Designing a nanobody against rubrerythrin

An arginine sits midway along a helical stretch of archaeal rubrerythrin, with aspartates and leucines on either side, offering a binder both a charged tip and a long, greasy stem. Our nanobody starts out docked against that stretch. Everything said here about binding rests on predicted structures, so structures and outcomes alike are computed rather than measured.

The target: MNIIEILEGAIESEINSKEKYLKLAKGATDPETRAALEQLARDEGNHAQILRDRLTAIRLMQDLGGV

The starting nanobody: QVQLVESGGGLVQAGDSLRLSCAASGRPSDDDLDGWFRQALGKEREFVAVITGNGKITYYTDSVKGRFTISRDNAKNTVYLQMNSLKPEDTAVYYCARINLLRGGRLASEESWPYWGQGTQVTVSS

Predicted complex (target, then binder):
Amino acid sequence: MNIIEILEGAIESEINSKEKYLKLAKGATDPETRAALEQLARDEGNHAQILRDRLTAIRLMQDLGGV
Amino acid sequence: QVQLVESGGGLVQAGDSLRLSCAASGRPSDDDLDGWFRQALGKEREFVAVITGNGKITYYTDSVKGRFTISRDNAKNTVYLQMNSLKPEDTAVYYCARINLLRGGRLASEESWPYWGQGTQVTVSS
């Protein structure tokens, strides 16, 4: 599995986890539990962005380097 | 489906500046890239510049580095290409385009980009 496929899979995994936490937060009746789940969703969003930035840098160099 | 509309093209003299705008019908997703391509008469469409949806990362073809700047204003859903020190060889129809980073093929290949504007003509006379 090449680095692009690894990063794409990792991004999708982070996005799926974020959506899972947001769904759980909507069902939480306890405010502190809701806030914790919302924070976890934000953390997964931040993880996805780190991976996105890395994927973007690799794609730009691979696809556009030397043009 | 996003719609992209370029504006700002025209006839200028070598050494002049010109700013192109690309108005988008919708906000970019976190995974979207917006780019500029150009096509001179009798030539294939070629990559010029690209910017991420959040504006943090840009990349340019070698022939425009230091002269062109891509930017965006997400409050206006607009991408810009500031073209300074224009040369006759910059004469082309300029197209904006959008691609999703996760769904796309090779970024330099025009056929990988699913969304395009109609183009705006830039003509640089000597």

Numbering runs sequentially along each chain rather than following an antibody scheme. At the outset, the binder's CDR3 surrounds that arginine, target R59, and reaches target D63. CDR2 lies over target D53, T56 and L60, while D31 in CDR1 forms a salt bridge with target R52. Mutations are always in the binder, and each candidate is built on and compared with the baseline, the best design so far.

1. Introduced into the baseline, L33R+T52N+L102I produces a predicted loss in binding. In the baseline, binder T52 rests against target T56, L33 grazes the same residue, and L102 brushes target E8, I11 and L55. The candidate has no reliable pose, so its contacts cannot be read. A charge and a polar amide may both be awkward beside the small T56, but that is a guess.

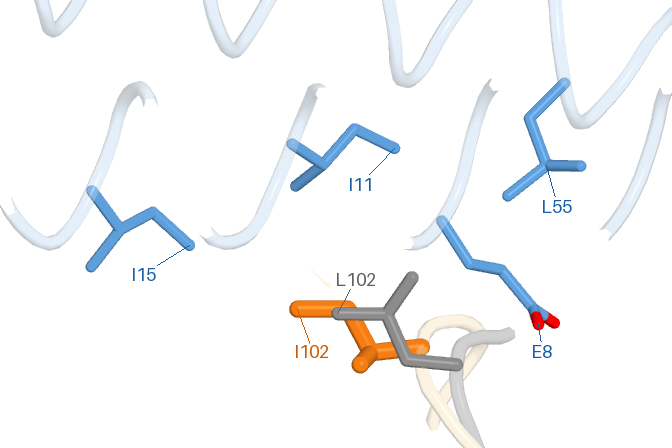
L102I near target E8, I11, I15 and L55, with the old side chain gray, the new one orange and target residues blue. Throughout, dashed lines are the polar contacts of just the one model drawn; the text counts only contacts that most of the models share.

2. Honestly, the T52L+L107I mutant looks like a step backward in predicted binding. Binder L107 normally lies against target R59, D63 and L64, with its backbone hydrogen-bonded to D63. Isoleucine moves the branch closer to that backbone, while leucine at 52 adds bulk and removes a hydroxyl. Either could spoil the fit, but the model settles on no trustworthy arrangement that would tell us.

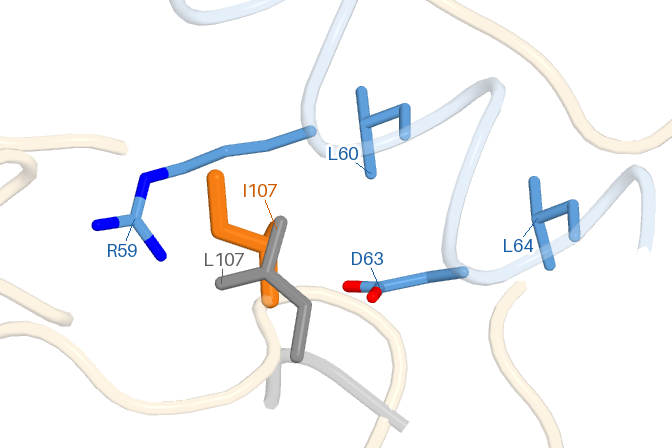
L107I beside target R59, L60, D63 and L64.

3. Following D30G+G53Y+A108L, the binder is expected to hold the target more tightly. Binder L108 packs against target D63 and L64, which alanine only skimmed, and its backbone hydrogen-bonds to D63. Y53 just reaches target Q49, while G30 gives up packing on target R52. Elsewhere, binder L33, N54 and L101 pick up target T56, D53 and R52 respectively, though the salt bridge from binder K56 to D53 goes, as does some other packing. Leucine's longer reach is a plausible contributor, but no mutation is isolated. This becomes the baseline.

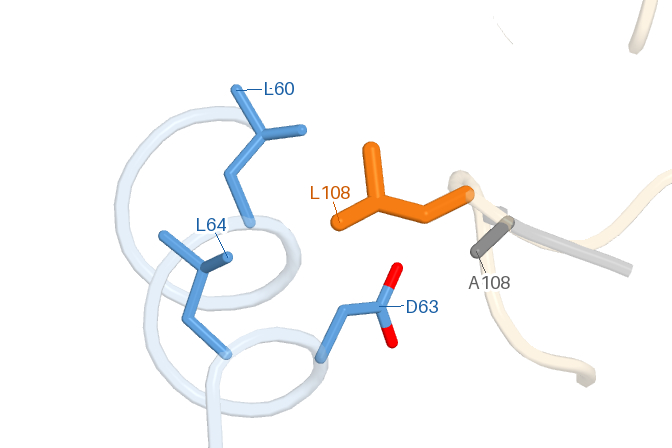
A108L with target L60, D63 and L64, the old binder laid onto the new pose.

4. The L33T+L101G+G104A change badly hurts predicted binding, and no convincing pose emerges. Binder L101 had been nestled among target R52, L55 and T56, its backbone hydrogen-bonded to R59. Glycine removes that side chain and loosens the loop, making it the natural suspect. However, T33 also shortens a residue that leaned on target T56, and A104 may restrict the loop's turn.

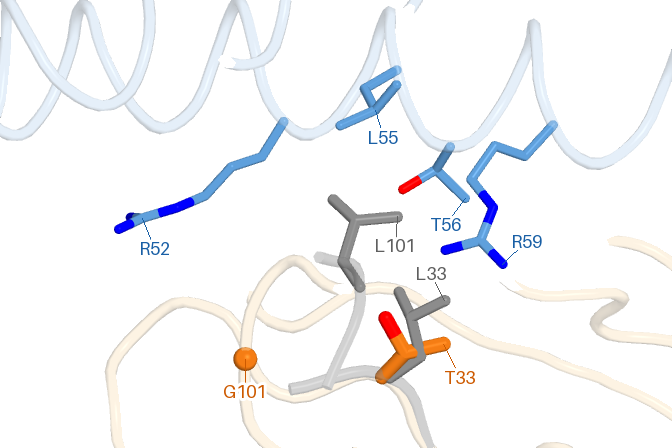
L101G and L33T with target R52, L55, T56 and R59, the variant laid onto the earlier pose.

5. A change is made to the binder: G104R+R106L. The predicted outcome for binding is essentially no change. Position 104 only grazes target R59, whether glycine or arginine. Binder L106 still packs against target D63 but loses the hydrogen bond R106 made to its backbone. That bond seems dispensable here, unless the mutations offset each other. The baseline stays.

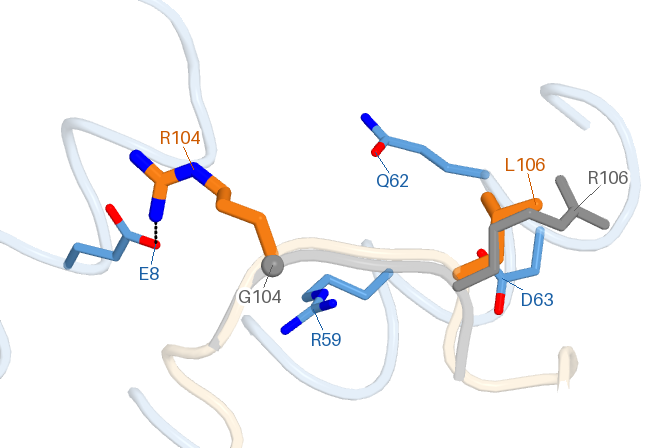
R106L and G104R near target E8, R59, Q62 and D63.

6. Introduced into the baseline, N54S+I57V produces a computed gain in binding. Binder S54 keeps asparagine's hydrogen bond to target D53 and adds packing against target Q49, while V57 rests on D53 as isoleucine did. Binder T52 now also packs against D53 and hydrogen-bonds to it. Smaller side chains may let CDR2 settle closer, bringing its hydroxyls to the carboxylate. Both mutations are carried forward.

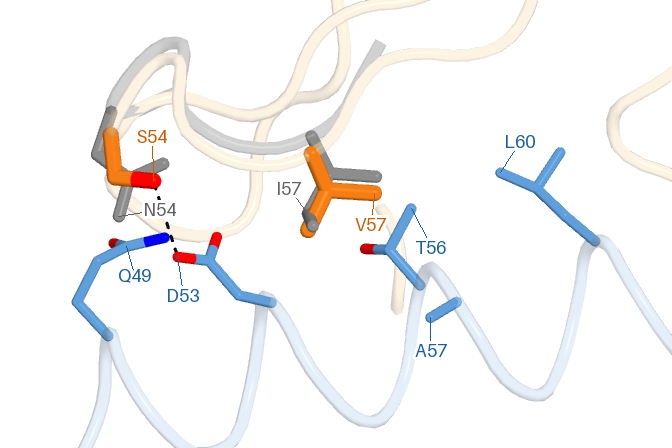
I57V and N54S among target Q49, D53, T56, A57 and L60.

7. The V57Y+G104E mutant looks like a step backward in the predictions. Binder Y57 reaches beyond target D53 to R54 and A57, while E104 still only skims target R59. New contacts appear, including backbone hydrogen bonds from binder G30 and Y53, but T52, S54 and L101 lose their packing on target D53, Q49 and R52 respectively. The ring may be shifting the loops, trading a snug fit for a broader one.

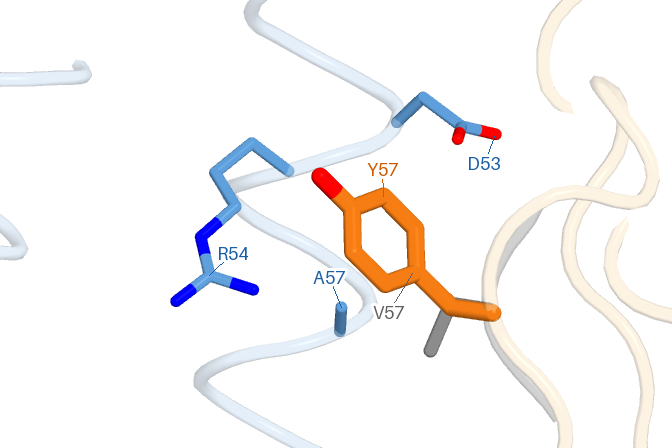
V57Y with target D53, R54 and A57, the old binder laid onto the new pose.

8. Following G30L+G104E+L107N, the binder is predicted to hold the target less tightly. Binder N107 retains only a glancing contact with target D63, losing leucine's backbone hydrogen bond and its packing on target R59 and L60. Neither L30 nor E104 finds a steady partner. The pose slides, gaining contacts near the target's tail but breaking binder D31's salt bridge to target R52 and binder T52's hydrogen bond to target D53. A polar amide probably suits this greasy patch poorly.

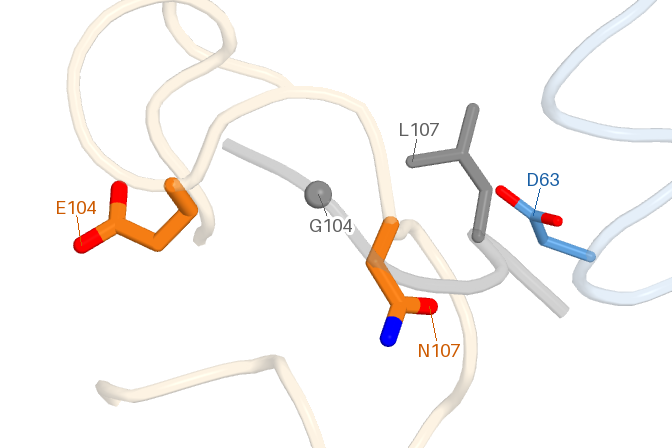
L107N and G104E with target D63, the old binder laid onto the new pose.

9. The L101F+G105T change severely hurts modelled binding. Binder F101 holds no lasting contact where leucine touched target R52, L55, T56 and R59. T105 loses glycine's backbone hydrogen bond to R59, and binder R103 loses its own, though L102 now leans on target L55. The ring may be too large for its niche, or branched threonine may distort the turn that presents backbone groups to R59.

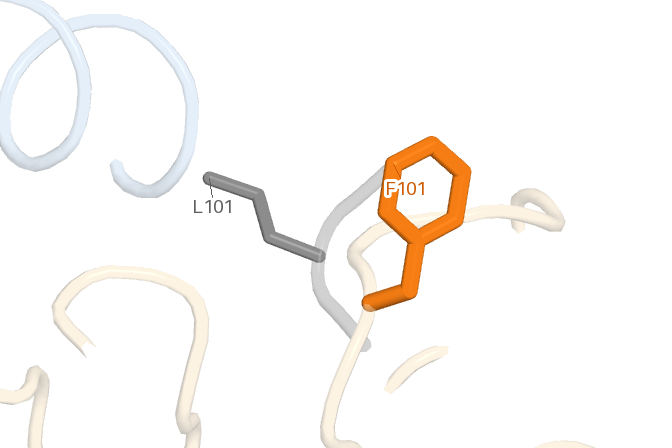
L101F, the old binder laid onto the new pose, with no target residue close enough to draw.

10. A change is made to the binder: G30W+R106H+L107D. The outcome for predicted binding is a steep decline, with no dependable pose to inspect. Aspartate at 107 would replace the leucine covering target R59 and L60 and put a negative charge near target D63, which seems unfavorable. The bulk of W30 and the shorter reach of H106 could also contribute.

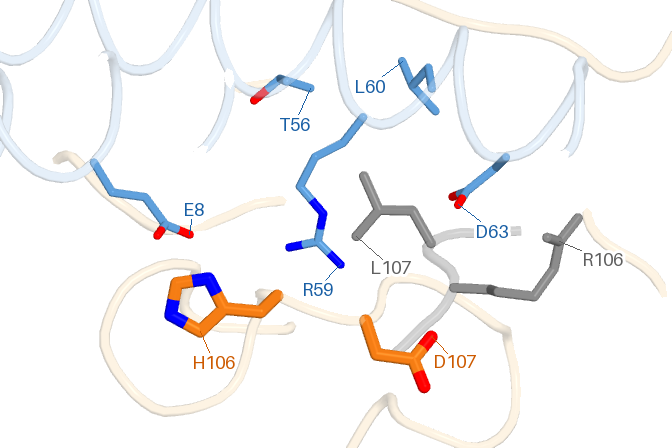
L107D and R106H with target E8, T56, R59, L60 and D63, the variant laid onto the earlier pose.

11. Introduced into the baseline, T52Y+R103S+R106K produces a large predicted loss in binding. Binder Y52 spreads over target R52, D53 and T56 but lacks threonine's hydrogen bond to D53. Binder L33 comes off target T56, and binder Y59 off target L60. S103 preserves the backbone bond to target R59, while K106 drops the bond to target D63's backbone. Since candidate 5 tolerated that last loss, crowding by Y52 is the likelier cause.

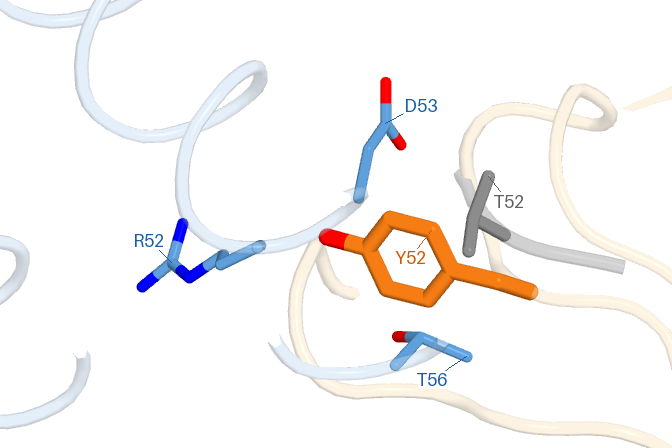
T52Y against target R52, D53 and T56.

12. Honestly, the Y53W+S54F mutant looks like a big step backward in computed binding. Binder W53 only brushes target Q49, where tyrosine had come to pack. F54 still rests on Q49 but cannot hydrogen-bond to target D53, and binder T52 loses its packing there. A carboxylate is probably poorly served when a hydroxyl partner gives way to a greasy ring.

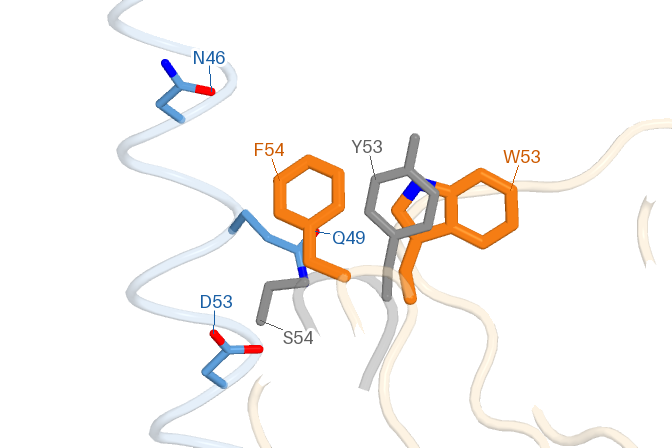
S54F and Y53W near target N46, Q49 and D53.

13. Following K56R+Y59F, the binder is expected to grip the target more tightly. Binder K56 had only grazed target D53, whereas R56 packs against it and forms a salt bridge, plausibly helped by arginine's reach and broad charged tip. Binder F59 covers target L60 and L64 just as tyrosine did, so the hydroxyl seems unnecessary against these leucines. The salt bridge is the visible difference, though the mutations are not tested apart. Both join the baseline.

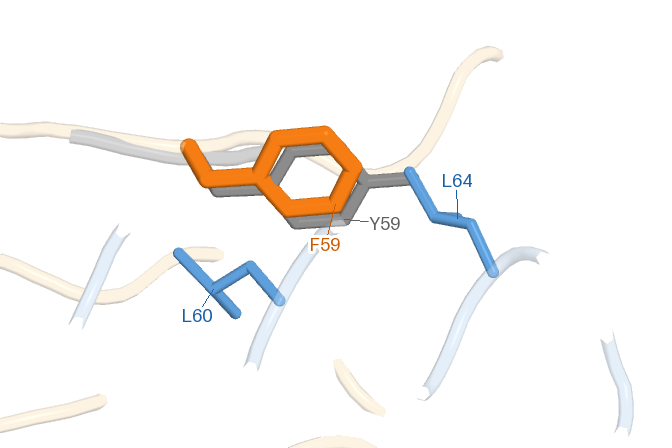
Y59F against target L60 and L64.

14. The G30K+Y53G change hurts predicted binding. In this baseline, binder G30 makes a backbone hydrogen bond to target Q49. K30 trades it for packing against target R52, a residue of like charge. Returning position 53 to glycine removes the ring that lay on Q49, and binder T52 stops packing on target D53. Both mutations appear to loosen the hold on Q49.

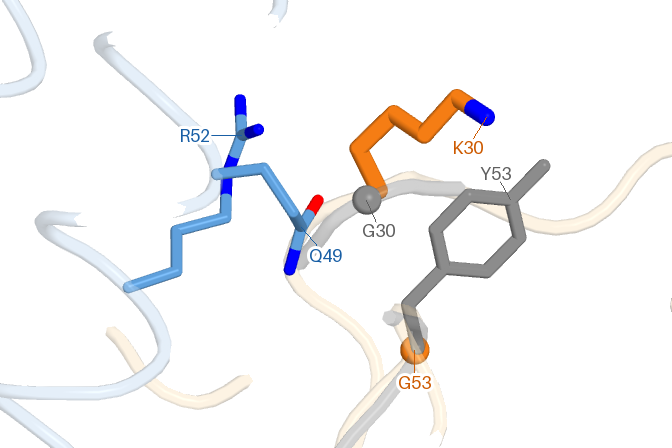
G30K and Y53G beside target Q49 and R52.

15. A change is made to the binder: G30R+L101I+L107V. The modelled outcome for binding is a decline. Binder R30 packs against target R52 but loses the bond to Q49 and sits near the positive charge of target K18. I101 swaps packing on target R52 for R59, and V107 keeps leucine's contacts. Repulsion at position 30 is a reasonable explanation, although subtler CDR3 shape changes may matter too.

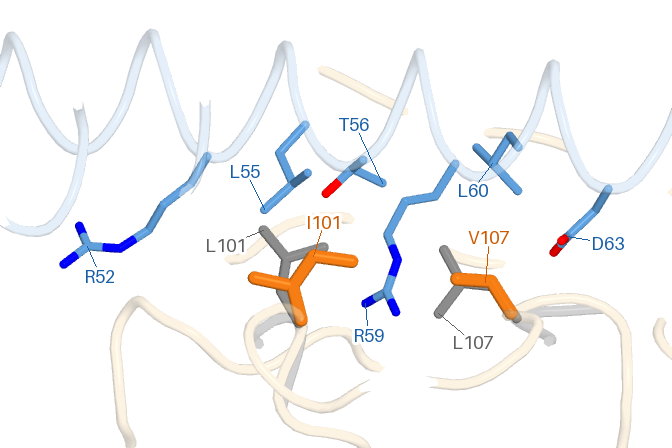
L101I and L107V among target R52, L55, T56, R59, L60 and D63.

16. Introduced into the baseline, Y53L+R56Y+L107V produces a sharp loss in predicted binding. Binder Y56 only skims target D53, with no charge to sustain the salt bridge. L53 largely lets go of target Q49, and V107 keeps target L60 and D63 but no longer packs on R59. Losing the charge pair probably matters, but the fit weakens at every mutated site.

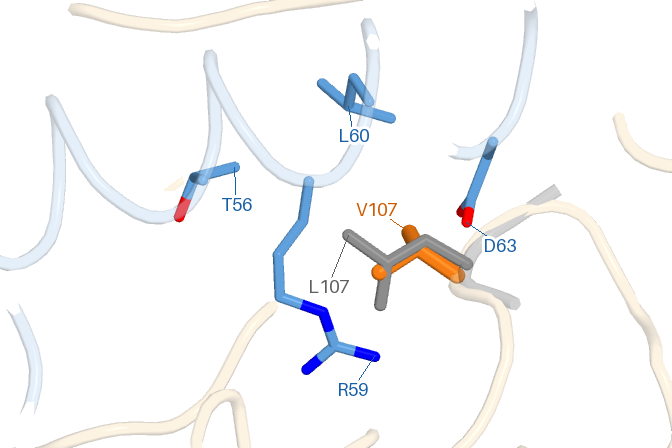
L107V near target T56, R59, L60 and D63.

The best design is candidate 13, which carries D30G+G53Y+N54S+K56R+I57V+Y59F+A108L. Its predicted binding is far better than the start's, and its modelled interface is moderately confident.

The final nanobody: QVQLVESGGGLVQAGDSLRLSCAASGRPSGDDLDGWFRQALGKEREFVAVITYSGRVTFYTDSVKGRFTISRDNAKNTVYLQMNSLKPEDTAVYYCARINLLRGGRLLSEESWPYWGQGTQVTVSS

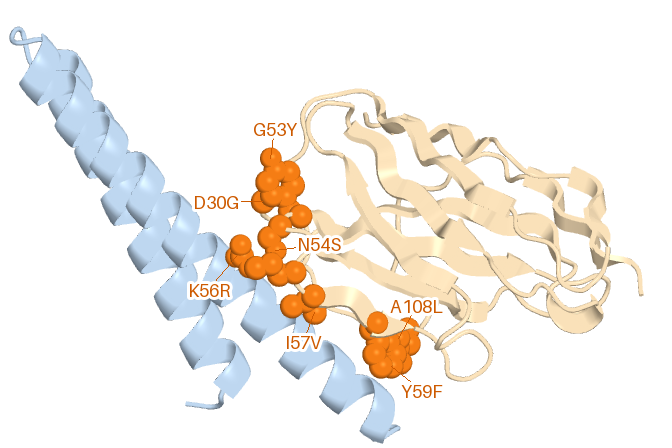
The final complex, with the target pale blue, the binder pale orange and side chains that differ from the start as orange spheres.

So what does this target want? With the caution that mutations always came in groups, the predictions favor a compact, polar CDR2 around target D53: hydroxyls at binder T52 and S54, a modest V57, and R56 for the salt bridge. At the Q49 and R52 end of the target's helix, they favor binder G30, D31 and Y53.

Along the rest of the helix, they favor well-sized hydrophobic side chains: binder L33 and L101 around target T56, V50 and F59 over target L60, L107 against target R59 and L60, and L108 against target D63 and L64. The target's R59 is hydrogen-bonded by the CDR3 backbone at 101, 103 and 105, so that loop's shape is worth preserving, including G105. Binder positions 104 and 106 show some tolerance.

The predictions argue against aromatic rings at binder positions 52, 54, 57 and 101, large or positive side chains at 30, polar replacements for L107, and giving up the charge at 56.